User: The target is the bacterial DNA-binding protein HU-beta: MNKSELIEAIANGSGVTKADASRVLDTFMTTVTDALRSGDQVVLPGFGSFSTGNRSARTGRNPQTGETIEIKASRVAKFKAGKSLKEAVQEA

The starting antibody Fv, with heavy (HC) and light (LC) chains each numbered sequentially, is: VH: QVQLVQSGAEMKKPGSSVKVSCKASGGNFIDYEYDWVRQAPGQGLEWMGGIAPLLRYIKYAEKFQGRLTITADRATNTAYMELSSLRFEDTAIYYCAREAVIGPMDVPLAYWGQGTLVTVSS VL: DIVMTQSPLSLPVTPGEPASISCRSNQSLLDDDGDTELNWYLQRPGQSPQVLIYFASNRFPGVPDRFSGSGSGTDFTLKISRVEAEDVGVYYCMQSVTKSITFGPGTKVDIK

The predicted pose of the binder on its target:
């Protein structure tokens, strides 16, 4: 399922136009992005949550030269599925 | 304030059915899982099944598969259970319970109804 | 189904003293997110159950800090640092790692 197919499914299921469904979906994605950039979470009860995690700094090796290099710490965006969603996907 | 208010006590004969309601308030009804737990006199807690209305997902304990039906009505914010082919052993207090969501964690059976006594006798 | 056991099944207590209840499962309660899905409930006489501890060690909002949970894998403990008269009732552990939720048999806590 691609973005256009998702927009059509949302429009049909909620009884709104595809244009309205498209604007809502786009705003959802930008709102989640902004929340995560500010260190906040987005919690959707009964579904799951969006948050940031951390990837620790570590040492690695350049495979070309064999020299030690530093791999910087980073932030990662993640989704944690809620319990009901995890269970629901086990059904065919 | 989350509240779960259940329907009143029932007297039933063997072989009949019982339907128990659980009206929820506090929060958006469809966002949460609702579970049914029973307790026979002097016994422990027995999970029966649950429903996640938003996801249209229903689960049943194997013991009750085939005679337990769990439903939800979004219009009235009410979860239901119906247990058919009642036996004397089905005499129990029937509880509904709702999850709580604390950050990323789903806390199961966090809020409980007052219980509904169902007595099965001849 | 995951089998839950509790020890002791009956625990006479003296107010002001600590109490400890054990719970054991026949399978690990660690889920795929790294959370331990072991929960503790109290049912006071004549009342509905109430949640005390979720995910092994987290106190539910409003639960007094004299209650604490610990453990991992298959072995868990609920502790009451100083028992009060209102703590009388039956304590249940419960696993939610599988969709088929199961409770322990309960531990009845009574005043001596």
């Amino acid at each position: 399922m691609n973005k256009s197919e998702l927009i059509e499914a949302i429009a049909n299921g909620s009884g709104v136009t595809k244009a309205d469904a498209s604007r809502v979906l786009d705003t959802f994605m930008t709102t989640v992005t902004d929340a995560l950039r500010s260190g906040d979470q987005v919690v959707l009860p009964g579904f799951g949550s969006f948050s940031t995690g951390n990837r620790s700094a570590r040492t690695g090796r350049n495979p070309q030269t064999g020299e030690t290099i530093e791999i910087k710490a980073s932030r990662v965006a993640k989704f944690k599925a809620g319990k009901s969603l995890k269970e629901a996907v086990q059904e065919a | 304030q989350v509240q779960l208010v259940q329907s009143g006590a029932e007297m039933k004969k063997p072989g009949s059915s019982v339907k128990v309601s659980c009206k929820a308030s506090g929060g958006n009804f469809i966002d949460y899982e609702y579970d049914w737990v029973r307790q026979a006199p002097g016994q422990g807690l027995e999970w029966m099944g649950g429903i996640a209305p938003l996801l249209r997902y229903i689960k049943y304990a194997e013991k009750f598969q085939g005679r337990l039906t769990i439903t939800a009505d979004r219009a009235t914010n009410t979860a239901y259970m119906e247990l058919s082919s009642l036996r004397f052993e089905d005499t129990a207090i029937y509880y509904c319970a709702r999850e709580a969501v604390i950050g990323p964690m789903d806390v199961p059976l966090a809020y409980w109804g007052q219980g509904t006594l169902v007595t099965v006798s001849s | 189904d995951i089998v839950m056991t509790q020890s002791p099944l009956s625990l006479p207590v003296t107010p002001g003293e600590p109490a400890s209840i054990s719970c054991r499962s026949n399978q690990s309660l660690l889920d795929d997110d790294g959370d331990t899905e072991l929960n503790w409930y109290l049912q006071r006489p004549g009342q509905s159950p109430q949640v005390l501890i979720y995910f092994a060690s987290n106190r539910f909002p409003g639960v007094p800090d004299r209650f604490s949970g610990s453990g991992s894998g298959t072995d868990f403990t609920l502790k009451i640092s100083r028992v009060e008269a209102e703590d009388v009732g039956v304590y249940y552990c419960m696993q939610s790692v599988t969709k088929s939720i199961t409770f322990g048999p309960g531990t009845k806590v009574d005043i001596k």

All structures and binding effects here come from computed models of the complex, not from measurements.

The first trial is LC T98→Y, in CDR-L3, where threonine only grazes target K83 and E87. Does it favour or disfavour binding?

Expert: It is predicted to do neither. Tyrosine stays just as peripheral, so its ring seems to add little. The starting design remains the reference, the best design so far, on which each swap is made.

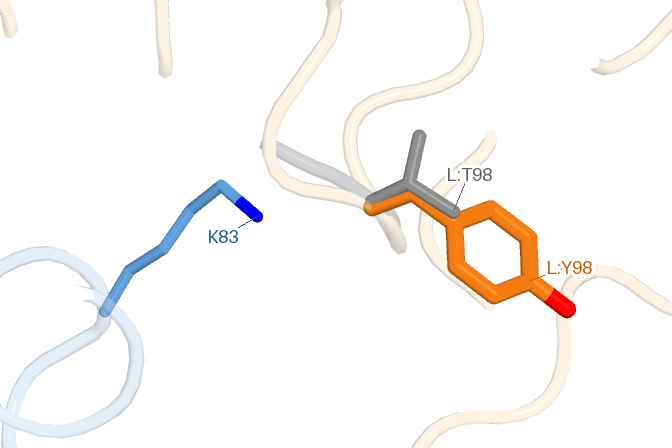
LC T98→Y near target K83, with the old side chain gray, the new one orange and the target blue. Each close-up shows one of several predicted models, with close polar atoms joined by dashes; the discussion ignores those that don't recur across predictions.

User: LC D32, in CDR-L1, forms a salt bridge with target K86. What happens with D32→E?

Expert: Predicted binding stays level. Glutamate rests against K86 without the salt bridge, and HC D106 loses its packing against target K83. Retaining a negative charge near the lysine may be enough.

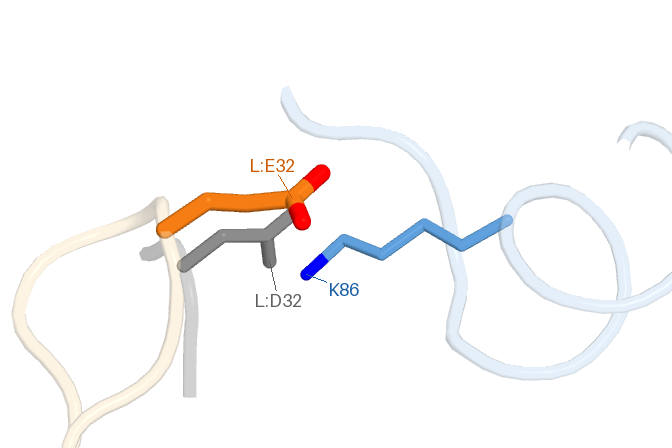
LC D32→E beside target K86.

User: HC Y57, in CDR-H2, lies against the target helix at E87, A88 and E91. What's the binding outcome of Y57→W?

Expert: A large predicted reduction. The complex has no reliable modelled arrangement, so contacts cannot explain it. Possibly the bulkier indole fits poorly against the helix.

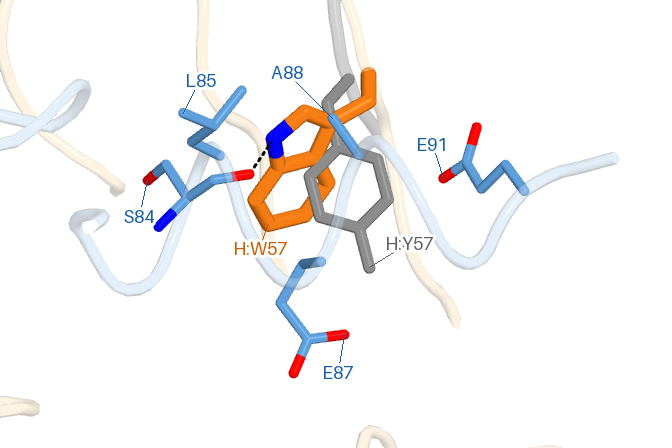
HC Y57→W with target S84, L85, E87, A88 and E91.

User: HC P104, in CDR-H3, just brushes target Q41, S49 and K80. Is P104→M harmful or helpful?

Expert: Helpful, the prediction suggests. Methionine settles against target Q41, S49 and S51 and makes a backbone hydrogen bond to K80, while HC Y57 gains a hydrogen bond to target E87. The long, flexible side chain probably covers strand surface that proline cannot reach, and removing proline also frees the backbone. This variant becomes the reference.

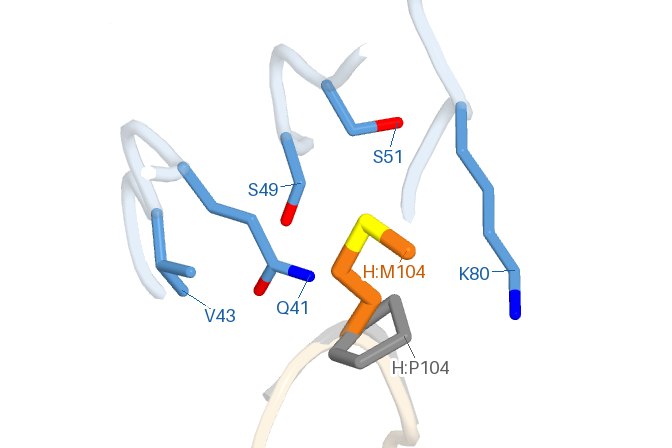
HC P104→M with target Q41, V43, S49, S51 and K80.

User: Neighbouring HC M105 has no consistent contact with the target. Is the M105→D variant a stronger or weaker binder than the reference?

Expert: Neither, it is predicted to be about on par. Aspartate gains a salt bridge to target K80, but that lysine already pairs with LC D35, so another acid may add little. The swap is not kept.

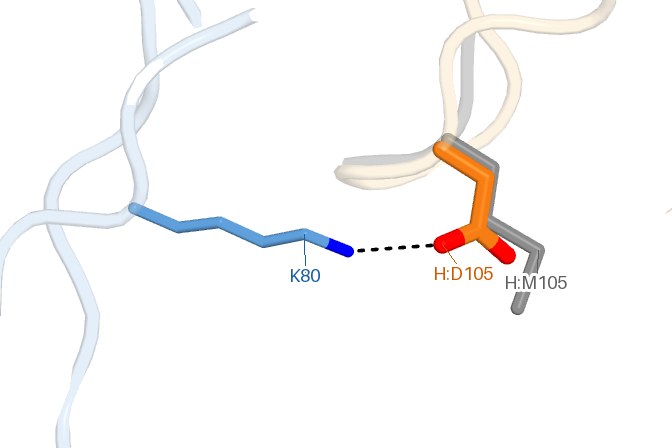
HC M105→D beside target K80.

User: HC Y32, in CDR-H1, only skims target P45 in the reference. Comment on whether Y32→A favours or disfavours binding.

Expert: It does neither in the model. Alanine makes no lasting target contact, suggesting that the ring's light touch on P45 is dispensable. The reference keeps tyrosine.

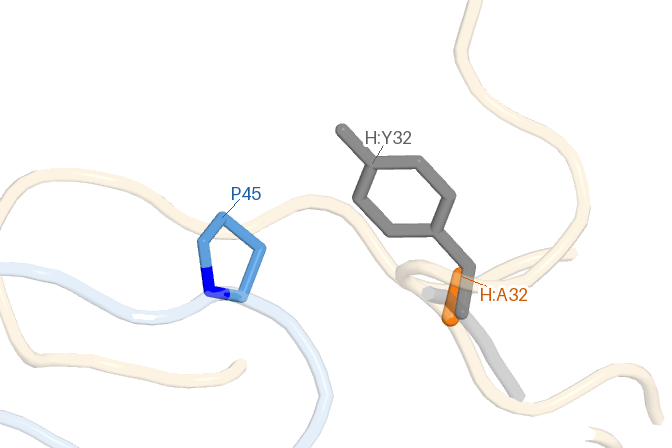
HC Y32→A near target P45.

User: LC D35, in CDR-L1, has that salt bridge to target K80. What happens when the binder carries D35→W?

Expert: Binding is expected to deteriorate. Tryptophan leans on K80 but cannot pair with its charge. LC D33 picks up a salt bridge to K80, and HC M104 gains contact with that lysine while losing target Q41. These adjustments apparently fail to replace the original pairing.

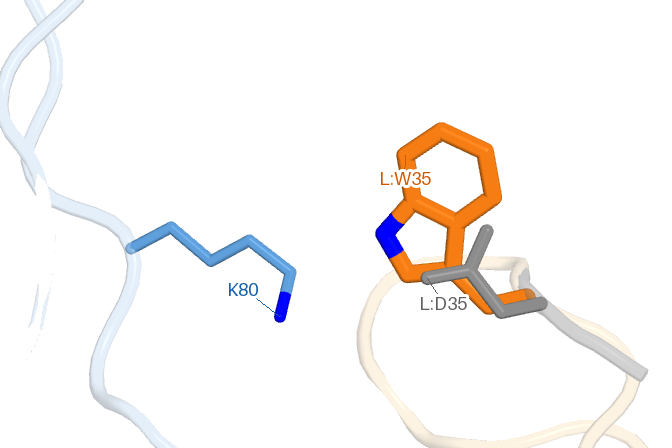
LC D35→W beside target K80.

User: LC V97, in CDR-L3, makes a backbone hydrogen bond to target K83. What's the outcome of V97→D?

Expert: A reduction in predicted binding. Aspartate loses that bond and hardly reaches target K83 and E87. Hydrogen bonds from HC E33 to target S84 and HC Y57 to target E87 also go. LC S96 gains one to K83, and LC D31 replaces LC D32 in bridging to target K86. An acid near E87 may be repelled, unsettling the surrounding polar network.

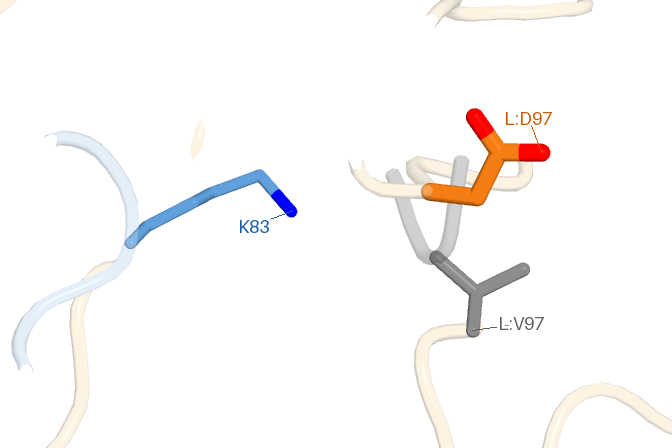
LC V97→D beside target K83.

User: Back to HC Y32 and its faint contact with target P45. Is Y32→N harmful or helpful?

Expert: Very harmful, by the prediction. Asparagine has no stable target contact, and HC D31 loses both its contact with P45 and its backbone hydrogen bond to target G46. HC L55 meets target F47 and HC E33 escapes the like charge of target E87, but this does not compensate. Since alanine is tolerated, losing the ring is an unlikely cause; asparagine itself may distort CDR-H1.

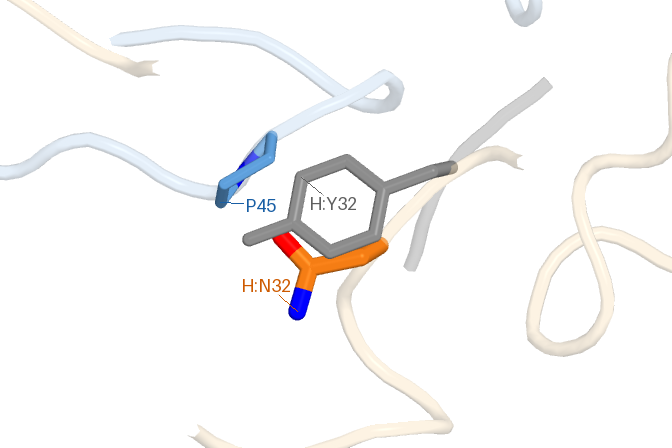
HC Y32→N near target P45.

User: LC S96, in CDR-L3, also has a backbone hydrogen bond to target K83. Is the S96→L variant stronger or weaker than the reference?

Expert: Neither, its computed binding is similar. Leucine keeps the bond and adds packing against K83. However, LC E37 loses its salt bridge to K83, and target K80 loses its hydrogen bond with HC M104 and its packing with LC D33. Gains and losses plausibly cancel, and serine stays.

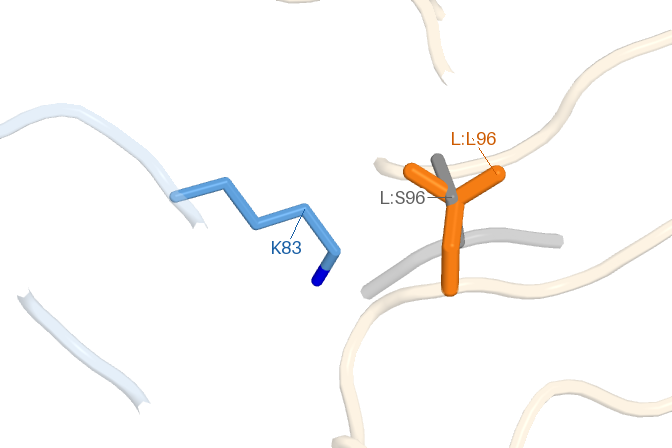
LC S96→L beside target K83.

User: HC L54, in CDR-H2, lightly touches target P45 and G46. Does L54→Y favour or disfavour binding?

Expert: It strongly disfavours predicted binding. No trustworthy placement of the binder emerges, leaving the cause uncertain. There may be too little room for a rigid ring beside this target loop.

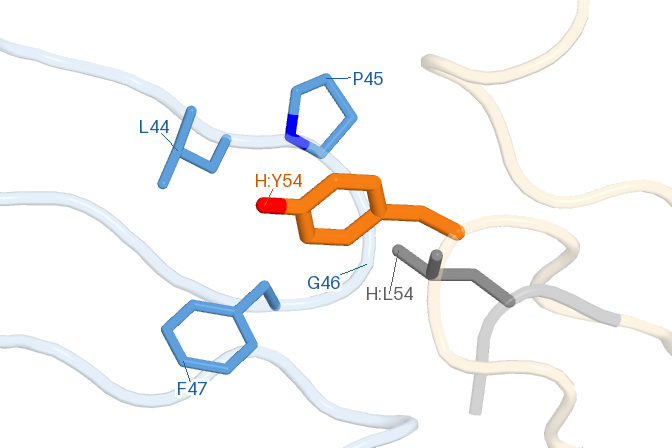
HC L54→Y with target L44, P45, G46 and F47.

User: HC V101, in CDR-H3, rests on target P45. What happens to binding with V101→W?

Expert: It is predicted to improve greatly. Tryptophan keeps P45 and spreads over target V43, G46, G48 and G82. Glycines have no side chain and leave their backbone accessible, which probably suits a broad, flat ring. Although HC M104 loses its backbone hydrogen bond to target K80, this becomes the reference, carrying HC M104 and W101.

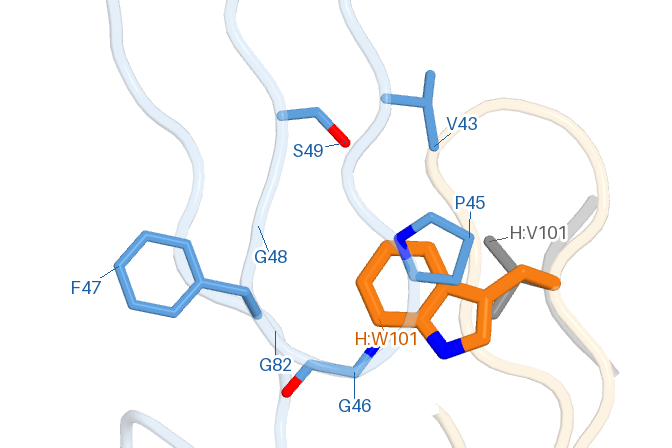
HC V101→W with target V43, P45, G46, G48 and G82.

User: HC L55, in CDR-H2, sits against target S84 and L85. What's the binding outcome of L55→I?

Expert: No meaningful shift is predicted. Isoleucine touches the same residues, so either similarly sized hydrophobic side chain seems to serve. HC L54, Y57 and D106 gain packing against target G46, S84 and K83 respectively, without evident benefit. Leucine stays.

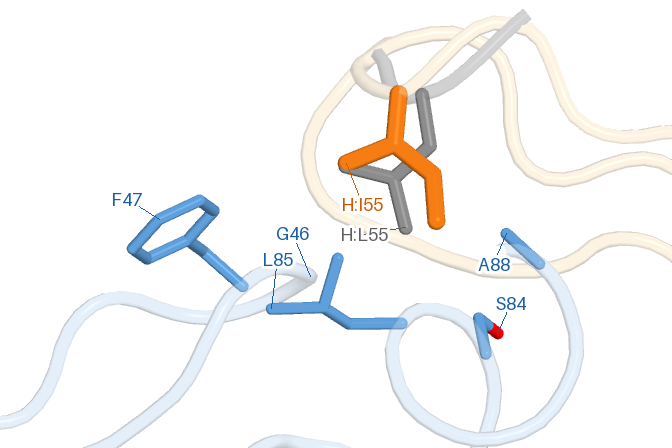
HC L55→I with target G46, F47, S84, L85 and A88.

User: HC K59, in CDR-H2, forms a salt bridge with target E87. Is K59→R harmful or helpful?

Expert: Harmful, going by the model. Arginine keeps the positive charge but scarcely meets E87, which also loses its hydrogen bond with HC Y57 and its contact with LC K99. The wider guanidinium group probably fits this cluster less well than lysine's compact tip.

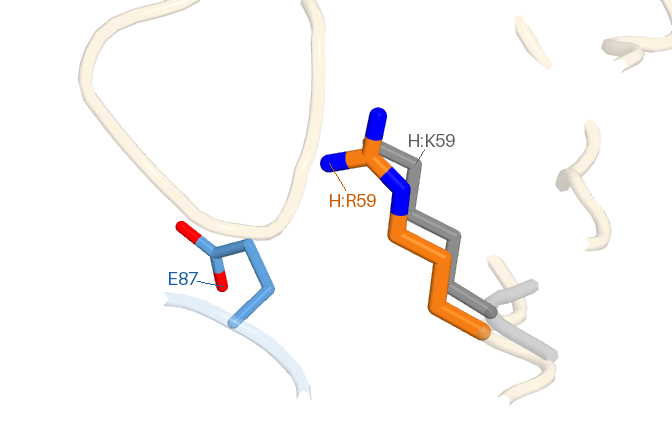
HC K59→R beside target E87.

User: LC T98 still only grazes target K83 and E87. Is the T98→A variant stronger or weaker than the reference?

Expert: About on par in the prediction, so it is not kept. Alanine is equally marginal to the interface. With both tyrosine and alanine tolerated, this side chain seems to matter little.

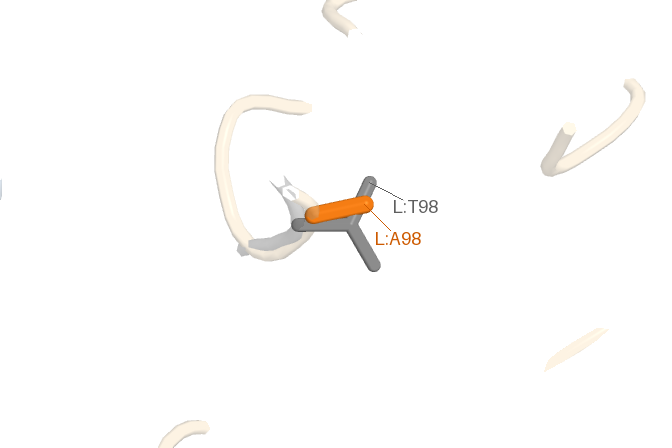
LC T98→A, with no target residue close enough to be drawn.

User: HC E99, in CDR-H3, makes only slight contact with target G46. Comment on whether E99→N favours or disfavours binding.

Expert: It disfavours modelled binding by a wide margin. Asparagine holds no persistent target contact. HC D31 and Y32 come away from target P45, and D31 loses its backbone bond to G46, despite gains for HC M104 on target V43 and LC K99 on target K83. The D31 losses echo HC Y32→N, suggesting that glutamate helps position CDR-H1.

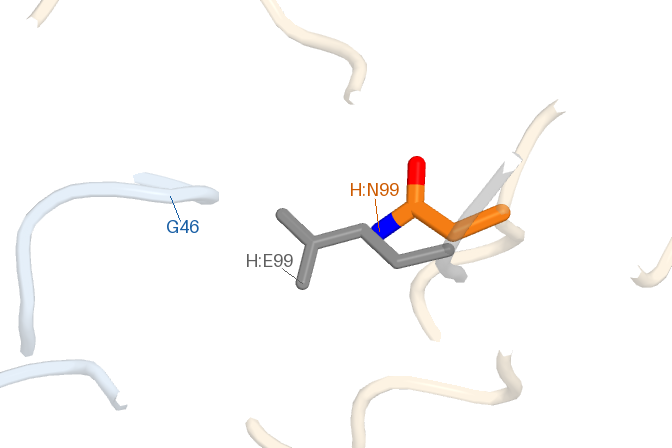
HC E99→N near target G46.

User: HC A52, in CDR-H2, just reaches target S84. What happens with A52→L?

Expert: Binding is expected to stay level. Leucine fits against target G46 and S84, and HC L54, Y57 and D106 gain the same contacts as with HC L55→I. There seems to be room here, but the contacts do not explain why filling it brings no gain. Alanine stays.

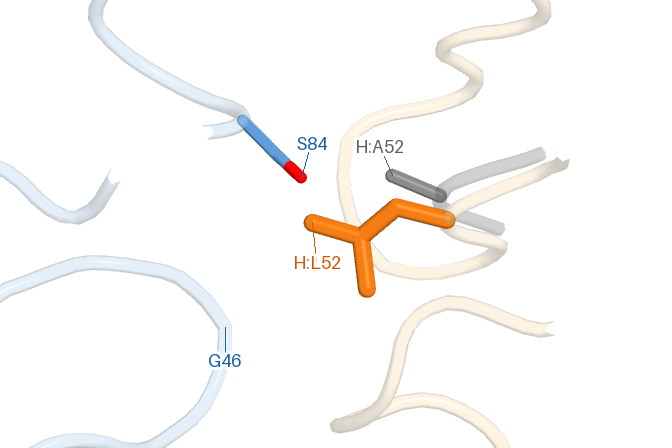
HC A52→L with target G46 and S84.

User: Which design is best overall, and what does this target want from a binder?

Expert: The best carries HC P104→M and HC V101→W. It is predicted to bind far better than the start, with a confidently modelled interface.

Its sequence is: VH: QVQLVQSGAEMKKPGSSVKVSCKASGGNFIDYEYDWVRQAPGQGLEWMGGIAPLLRYIKYAEKFQGRLTITADRATNTAYMELSSLRFEDTAIYYCAREAWIGMMDVPLAYWGQGTLVTVSS VL: DIVMTQSPLSLPVTPGEPASISCRSNQSLLDDDGDTELNWYLQRPGQSPQVLIYFASNRFPGVPDRFSGSGSGTDFTLKISRVEAEDVGVYYCMQSVTKSITFGPGTKVDIK

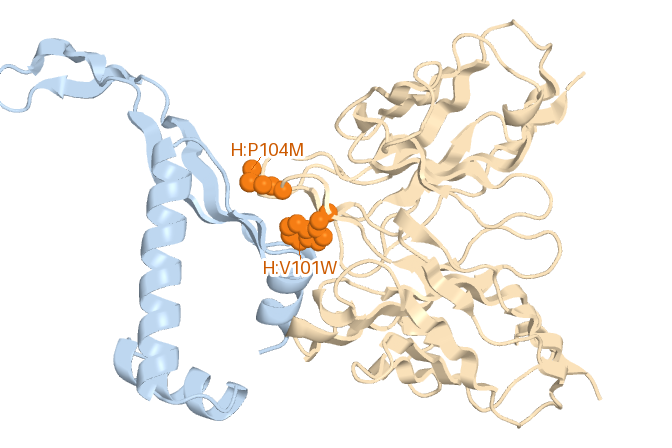
The final complex, with the target pale blue, the binder pale orange and the changed side chains, HC W101 and M104, as orange spheres.

The predictions favour broad, mostly nonpolar coverage from CDR-H3: a large aromatic at HC 101 over target V43, P45 and the nearby glycines, and a long, flexible side chain at HC 104 reaching target Q41, S49 and S51.

They also favour precisely placed charges. LC D35 pairs with target K80, LC E37 with target K83, and LC D32 and D33 with target K86, while HC K59 and LC K99 meet target E87 and E91 respectively. Hydrogen bonds involving backbone tie LC S96, LC V97 and HC D106 to target K83. Along the target helix, tyrosine suits HC 57, and leucine or isoleucine suits HC 55.

The predictions argue against bulkier aromatics at HC 54, HC 57 and LC 35, aspartate at LC 97 and arginine at HC 59. They also disfavour asparagine at HC 32 or HC 99: these positions have little direct contact, yet both swaps cost HC D31 its hold on the target's P45–G46 loop.